# Design review: an antibody Fv against a gammaproteobacterial chaperone

The target was a chaperone from Gammaproteobacteria, or possibly one domain of it. All structures and effects on binding described here were computed from models of the complex, and none was measured.

Target sequence: MKKTPLEEAIYAVGSARALAERIGVTSMAITQWKRRGVPAHRVHSIVAACSGAVSAQDLRPDIFRAAMTT

Starting Fv: VH: EVQLVQSGAEVKKPGASVKVSCKASGYTFTKSHIHWVRQAPGQGLEWIGGIAPLFGTIKYRQKFQGRVTMTADTSTSTVYMELSSLRSEDTAVYYCARRPVRIAGRPKTRGLDVWGQGTLVTVSS VL: DVQVTQSPSSLSASVGDRVTITCRSSQSLDEDNSDMDLSWYLHKPGKAPQLLIYEISTRASGVPDRFSGSGSGTDFTLTISSLQPEDFATYYCMQDLNQILTFGQGTKVEIK

Here is the predicted structure of the unmutated complex.
């Protein structure tokens, strides 16, 4: 199974708890997001918390478009 | 080229501590996690713990919790593993290994793709 | 803790043989294990371990195509399609679950 973008962010930071702390949420919020999807208003916080390991488009492609092609 | 270079062999008495260093070069230090793995004589590979240098996140195997400390110094691209209250069964070759992570874009290998040369720690009375 | 068991513990084989090594995890198969990964390593005495396979079936750079990995759920396999002289070594699987790494006990492949 491929990791979801949220799982990639968790992996880069080292734990769901560490990611939650950097965002300012509980670990339960991360668990809920794994099942229900990432809230739109949290996307940029996640990107910042994982130092860009995933992008806003990775997390919510329905809201954020790919910026460009070469 | 990517390298992990470890500190030299150590001989210790029971009850002492040992601190092994692992210096990274040839890649952006903060774009990988570093894991420590040991092999005692006649035994298999045993994971000890890992550290995410960019974030300071650390995980230890439960059996080492309370005896192991891992730190990273980003200014020197070096990770340290300190094991205290040494026993004879801690005699082993200790390896550091990197696990690349996806940071700032491009996907990387997910396994422990580059290993240090190993550090023999001998604990004898 | 997760248990990872390799089979066999050792085997004897000749150059040219097809070798199969299995790895079994005690972990749950539910959706919460979607971020599990399994990798394979080769280890020779006096040398550092070498990554062969990661993400179950992806060969690491420079690894010959005679090495392949497969599996799903709790059961995983490393196959060497035609054993070469340099392949006599001990092989380990390693599970990564939530960044807790667990090695199998190893499989020693010896010359017959």

Residues are numbered sequentially along each chain, without an antibody numbering scheme, and those marked heavy or light belong to the Fv.

The starting design sat over target Y11 to G14, where a helix ended in a loop. Heavy H33, R99 and V101 and light Q99 surrounded target Y11, while heavy H33 and T57 hydrogen-bonded to the backbone of target A12 and V13, respectively. Heavy F55 lay against target A12, V13, R22, C50 and S51. Further back along the helix, heavy R110 formed a salt bridge with target E8, and light D35 sat close to the similarly charged target E7.

This design was the first template, the best design so far, from which mutants were made and against which they were judged.

## The heavy-chain loops and the flanking light CDR1

Heavy F55V with light D32Y was predicted to be damaging. The phenylalanine had covered the patch around target V13 and C50, whereas light D32 had no stable partner. The mutant could not be placed reliably on the target. Valine may have been too short to span the patch, although the light substitution could also have contributed.

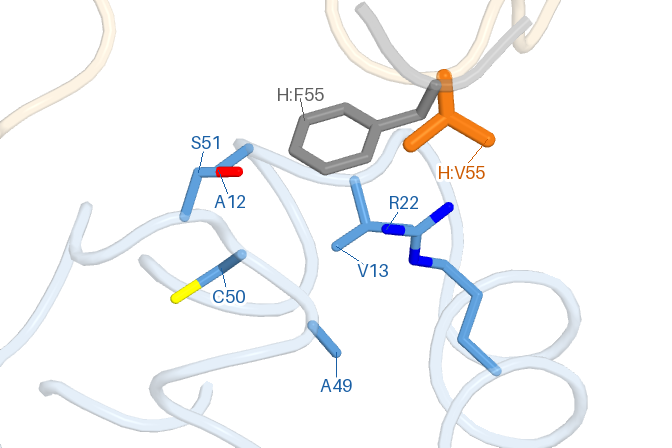
Heavy F55V beside target A12, V13, R22, C50 and S51, with the old side chain gray, the new one orange and the target residues blue. Throughout, dashed lines are the polar contacts of just the one model drawn; the description keeps to bonds found in a majority of the models.

Heavy R99Y/R110Y was predicted to be tolerated, leaving the design about level, and the template was kept. Heavy Y99 still rested against target Y11 but lacked the arginine's hydrogen bond. Heavy Y110 replaced the salt bridge to target E8 with a hydrogen bond and close packing. Elsewhere, heavy R102 met target V54 and light D96 met target Y11, while heavy T57 lost its packing against target V13. Neither positive charge appeared essential.

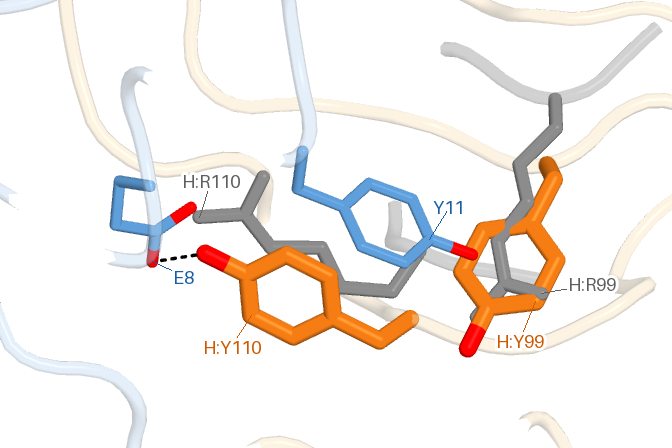
Heavy R99Y/R110Y with target E8 and Y11.

Combining heavy A52H with light D35A made the Fv less likely to bind, by the model. Heavy A52 had only grazed target A12 and V13, and light D35 had contacted target E7 and made a backbone hydrogen bond to target K3. No dependable binding mode emerged. Removing an acid near target E7 should have eased repulsion, so lost packing there or crowding by the histidine may have outweighed that relief.

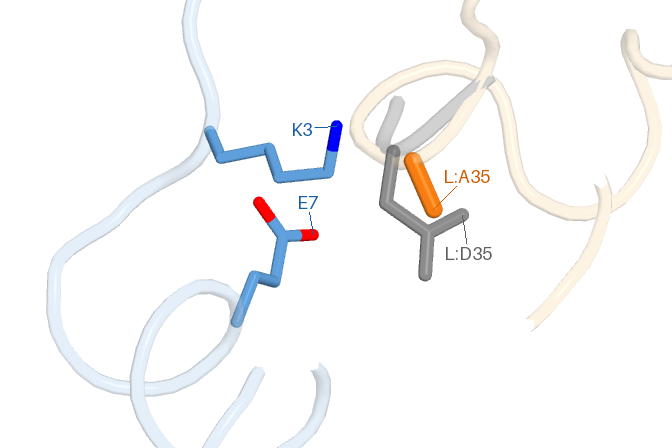
Light D35A next to target K3 and E7.

The mutant carrying heavy A52R and light D32G was predicted to be harmed by the pair. Neither original residue had much direct contact, and the new complex was too uncertain to interpret. A long, charged arginine plausibly fitted poorly beside the nonpolar target A12 and V13, while glycine may have loosened the light loop.

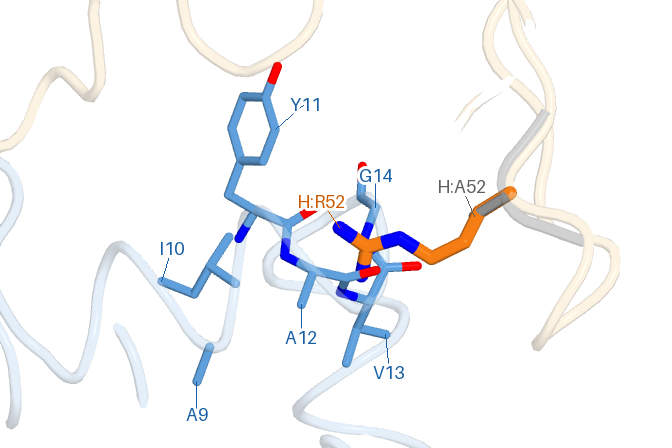
Heavy A52R, laid onto the template's pose, with target A9 through G14.

For heavy R110P with light E31L, the predicted effect was harmful. Proline could not preserve the salt bridge to target E8, and its constrained backbone may have reshaped heavy CDR3. Light E31 had merely brushed target M1. With no credible placement for the mutant, the structural cause remained open.

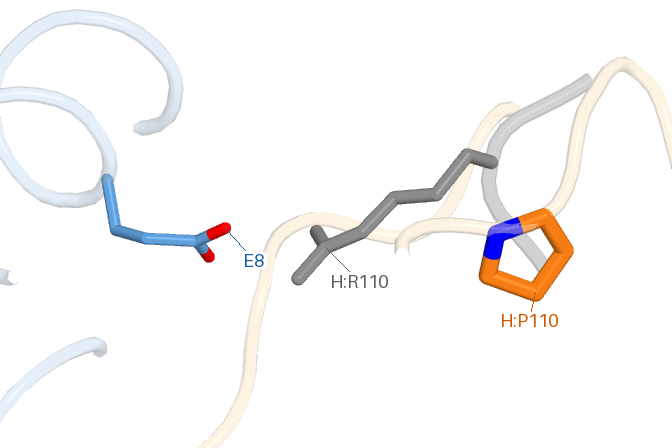
Heavy R110P beside target E8.

Heavy A52G/R102Y was predicted to be damaging. Both positions had been marginal, heavy A52 near target A12 and V13, and heavy R102 near target E8, A12 and A53. Such faint contacts did not explain the outcome, and the mutant's position was unresolved. Extra flexibility from glycine, or the loss of a positive charge near target E8, might have mattered.

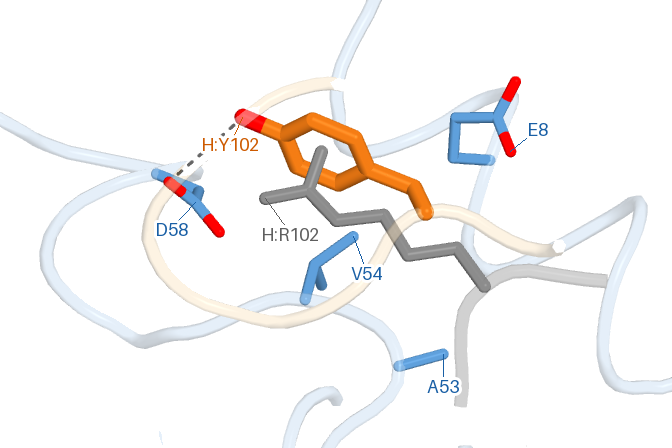
Heavy R102Y among target E8, A53, V54 and D58.

With heavy A52I/R102V, binding became less likely in the model. Branched hydrophobic side chains replaced the same lightly engaged residues, and no trustworthy complex resulted. Heavy position 52 had now fared poorly with both larger and smaller residues. This suggested that alanine suited the loop, although every replacement had come with a second substitution.

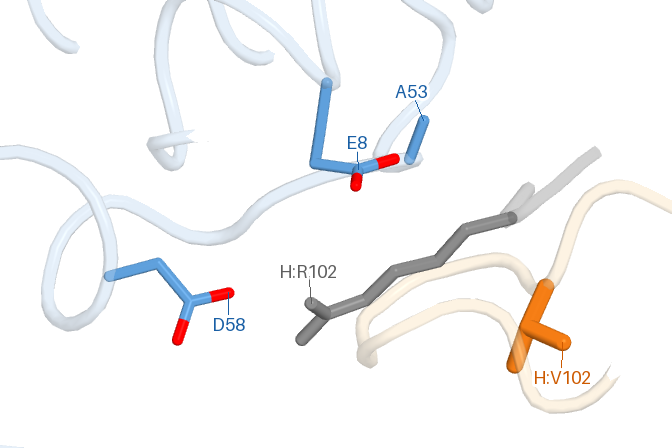
Heavy R102V with target E8, A53 and D58.

Heavy L54K/F55S was predicted to be harmful. Heavy L54 had only skimmed target S51, but heavy F55 had covered the whole adjoining patch. The model found no convincing arrangement for the mutant. Turning this hydrophobic loop tip polar probably removed useful burial of target A12, V13 and C50.

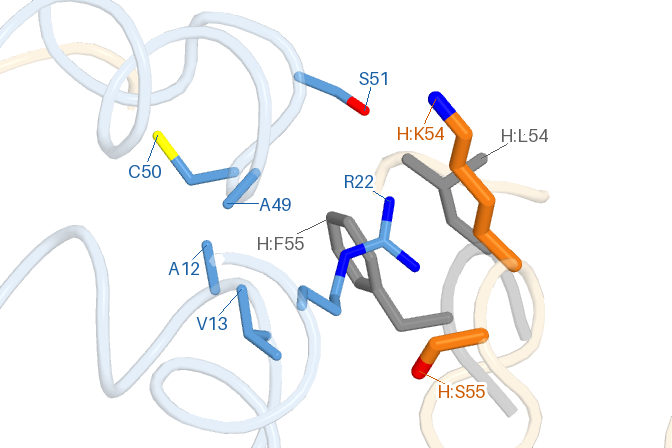
Heavy L54K/F55S, superposed on the template's pose, near target A12, V13, R22, C50 and S51.

The heavy I103G/R110H mutant was less likely to bind, by the model. Heavy I103 had made glancing contact with target G52 and A53, and heavy R110 had paired with target E8; the new contacts could not be established. Histidine is shorter than arginine and mostly neutral, but charge loss alone was an unlikely cause, since tyrosine had been tolerated there. A more flexible heavy CDR3 was another possibility. The starting design remained the template.

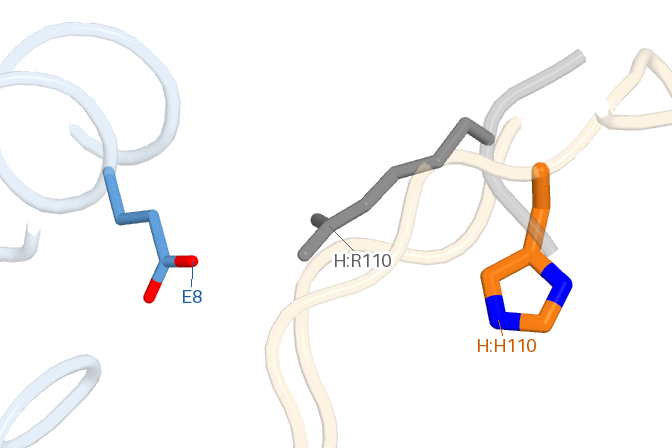
Heavy R110H next to target E8.

## Around target Y11, E7 and E8

Light D35Y/Q99N was predicted to be advantageous and became the template. Light Y35 gave up the aspartate's backbone hydrogen bond to target K3, but removed the negative charge beside target E7 and lay against target K3 and Y11. Light N99 kept the glutamine's packing with target Y11 and G14 and added hydrogen bonds to their backbone. Heavy R102 also settled against target A53.

Asparagine is one methylene shorter than glutamine, which apparently positioned its amide better for the exposed backbone at the helix end. That fit, the relief of repulsion, or both could have produced the gain.

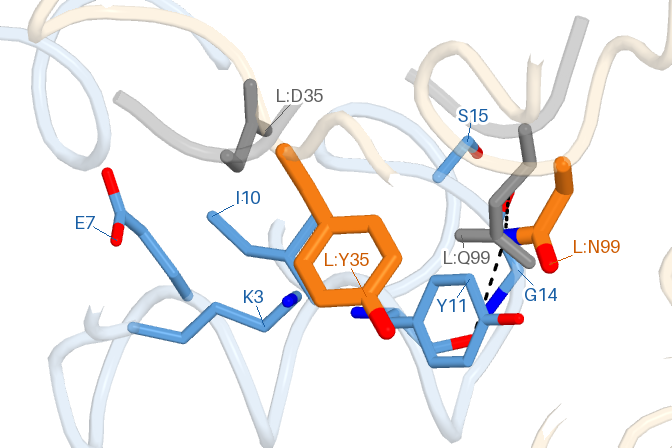
Light D35Y/Q99N with target K3, E7, Y11 and G14.

On this template, heavy R99Q/R110Y was predicted to be helpful, and both substitutions were carried forward. Heavy Q99 preserved the hydrogen bond and packing with target Y11, so a neutral amide could stand in for arginine. Heavy Y110 lost the salt bridge and made only slight contact with target K3 and E8. Meanwhile, heavy R102 shifted its packing from target A53 to E8, light S34 came against target K34, and light Y35 reached target E7.

The earlier mutant with heavy Y110 had lacked the hydrogen bond from heavy position 99. Glutamine may have supplied it without the cost of burying a charge, but the light chains also differed, so the comparison did not isolate that substitution.

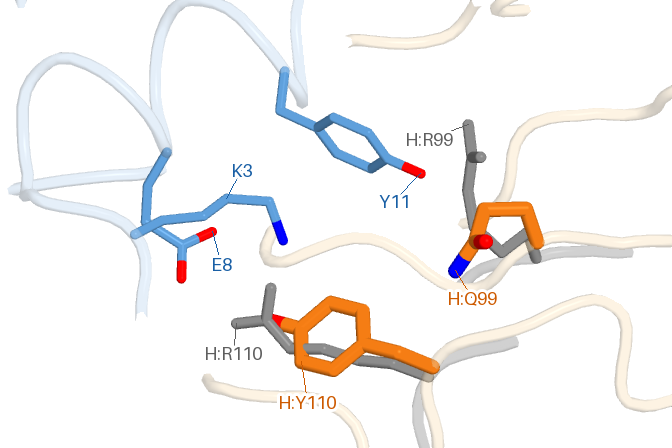
Heavy R99Q/R110Y beside target K3, E8 and Y11.

Heavy V101L/I103P was predicted to be severely damaging. In the template, heavy V101 rested against target Y11 and heavy I103 just reached target A53. The mutant had no well-defined position on the target. Leucine may have crowded the residues around target Y11, or proline may have bent the loop that presented them.

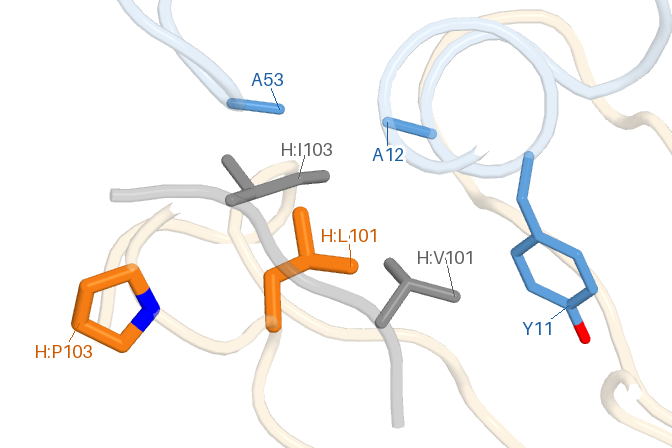
Heavy V101L/I103P near target Y11, A12 and A53.

Light M36G/N99V left the Fv far less likely to bind, by the model. Light V99 still touched target Y11 and G14, but its nonpolar side chain could not hydrogen-bond to their backbone. Light M36 had no consistent target contact, and its replacement only brushed target M1. Light S34 lost both its hydrogen bond and its packing with target K34. A new bond from heavy H33 to the target Y11 backbone, and packing between heavy V101 and target A12, did not compensate.

Packing alone therefore seemed insufficient at light position 99, although removing the methionine may also have unsettled light CDR1.

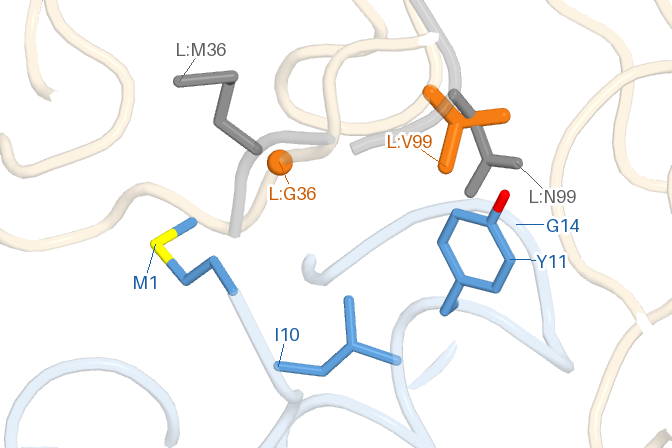
Light M36G/N99V with target M1, I10, Y11 and G14.

## The target A12–V13 backbone and the C50 patch

The prediction for heavy H33V/F55Y was that it would be very harmful. Heavy H33 had touched target A12 and hydrogen-bonded to its backbone, a bond that valine's side chain cannot make. Tyrosine retained the ring at heavy position 55 but added a hydroxyl that might have been awkward to bury. The complex could not be modelled with confidence, and either substitution could have been responsible.

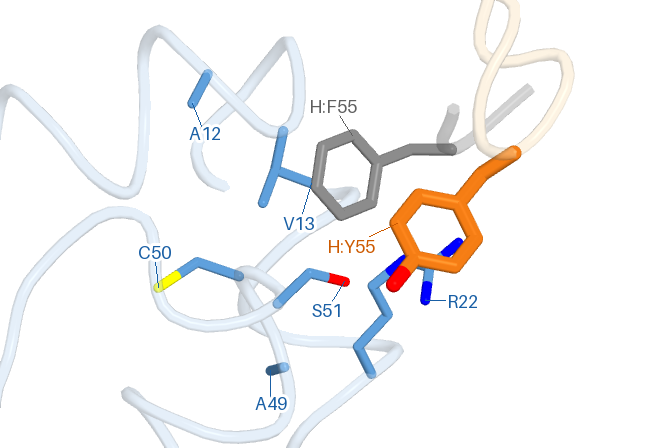
Heavy F55Y, overlaid on the template's pose, with target A12, V13, R22, C50 and S51.

Heavy T57H with light D96K was predicted to be strongly damaging. Heavy T57 had hydrogen-bonded to the backbone of target V13 and touched target G14, while light D96 had both packed against and hydrogen-bonded to target Y11. No reliable geometry was obtained for the mutant. Histidine may have been too bulky for threonine's close approach, and lysine replaced a short hydrogen-bond acceptor with a long donor of opposite charge.

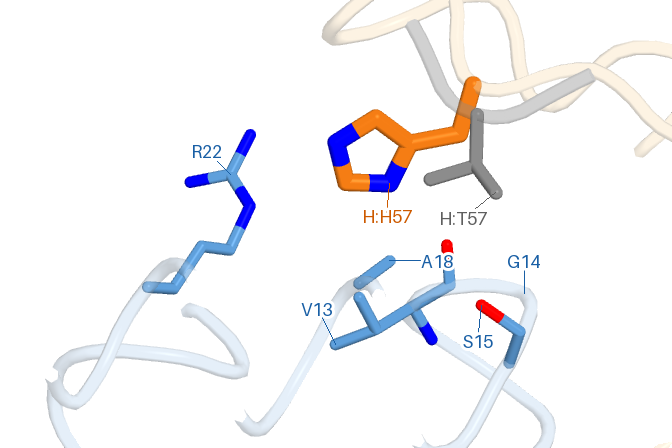
Heavy T57H, placed on the template's pose, near target V13, G14, S15, A18 and R22.

Heavy F55W/Y110D made binding less likely, according to the model. Heavy W55 kept contact with target V13 and R22 and hydrogen-bonded to the backbone of target A49, but lost the packing with target A12, C50 and S51. Heavy D110 formed a salt bridge with target K3, which the tyrosine had hardly reached. Heavy K31 gained a bond to the target S51 backbone and heavy H33 engaged target Y11. Heavy R106 no longer sat by the similarly charged target K2, but light S34 lost its hold on target K34.

The added polar contacts apparently did not make up for these losses, and the template was retained.

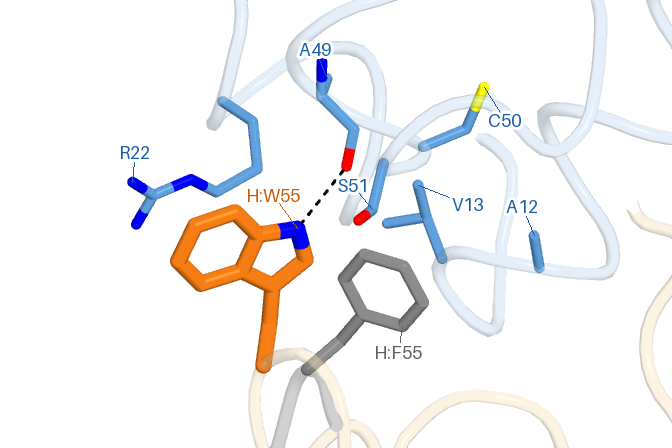
Heavy F55W beside target A12, V13, R22, A49, C50 and S51.

## The interface as a whole

The best design combined heavy R99Q/R110Y with light D35Y/Q99N. By the model it was far more likely to bind than the starting Fv, though confidence in its interface was moderate.

Final Fv: VH: EVQLVQSGAEVKKPGASVKVSCKASGYTFTKSHIHWVRQAPGQGLEWIGGIAPLFGTIKYRQKFQGRVTMTADTSTSTVYMELSSLRSEDTAVYYCARQPVRIAGRPKTYGLDVWGQGTLVTVSS VL: DVQVTQSPSSLSASVGDRVTITCRSSQSLDEDNSYMDLSWYLHKPGKAPQLLIYEISTRASGVPDRFSGSGSGTDFTLTISSLQPEDFATYYCMQDLNNILTFGQGTKVEIK

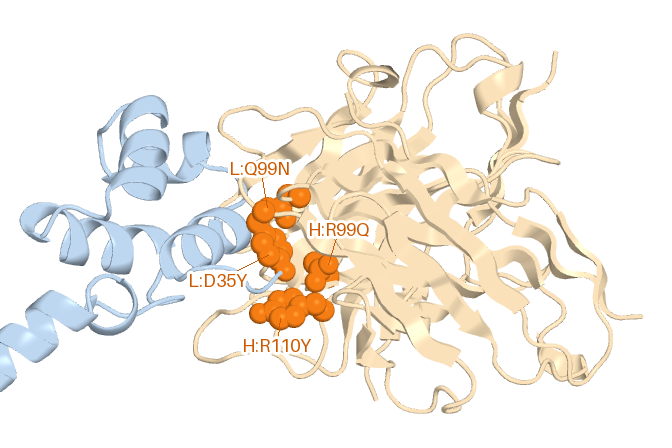
The whole final complex, with the target pale blue, the Fv pale orange and the side chains that differ from the start as orange spheres.

The predictions favored a binder that surrounded target Y11 and hydrogen-bonded to the neighbouring backbone. That meant neutral amides at heavy Q99 and light N99, an acceptor at light D96, compact packing from heavy V101, and backbone-binding side chains at heavy H33 and T57. The patch around target V13 and C50 was best served by phenylalanine at heavy position 55. Near the acidic target E7 and E8, the preferred design had tyrosines at light position 35 and heavy position 110, and it kept heavy R102, which ended in a salt bridge with target D58.

The predictions disfavored mutants that resized heavy A52, replaced heavy F55, removed the side chains bonding to the target backbone, or put glycine or proline into the loops. Because all substitutions came in pairs, these preferences for single positions remained inferences.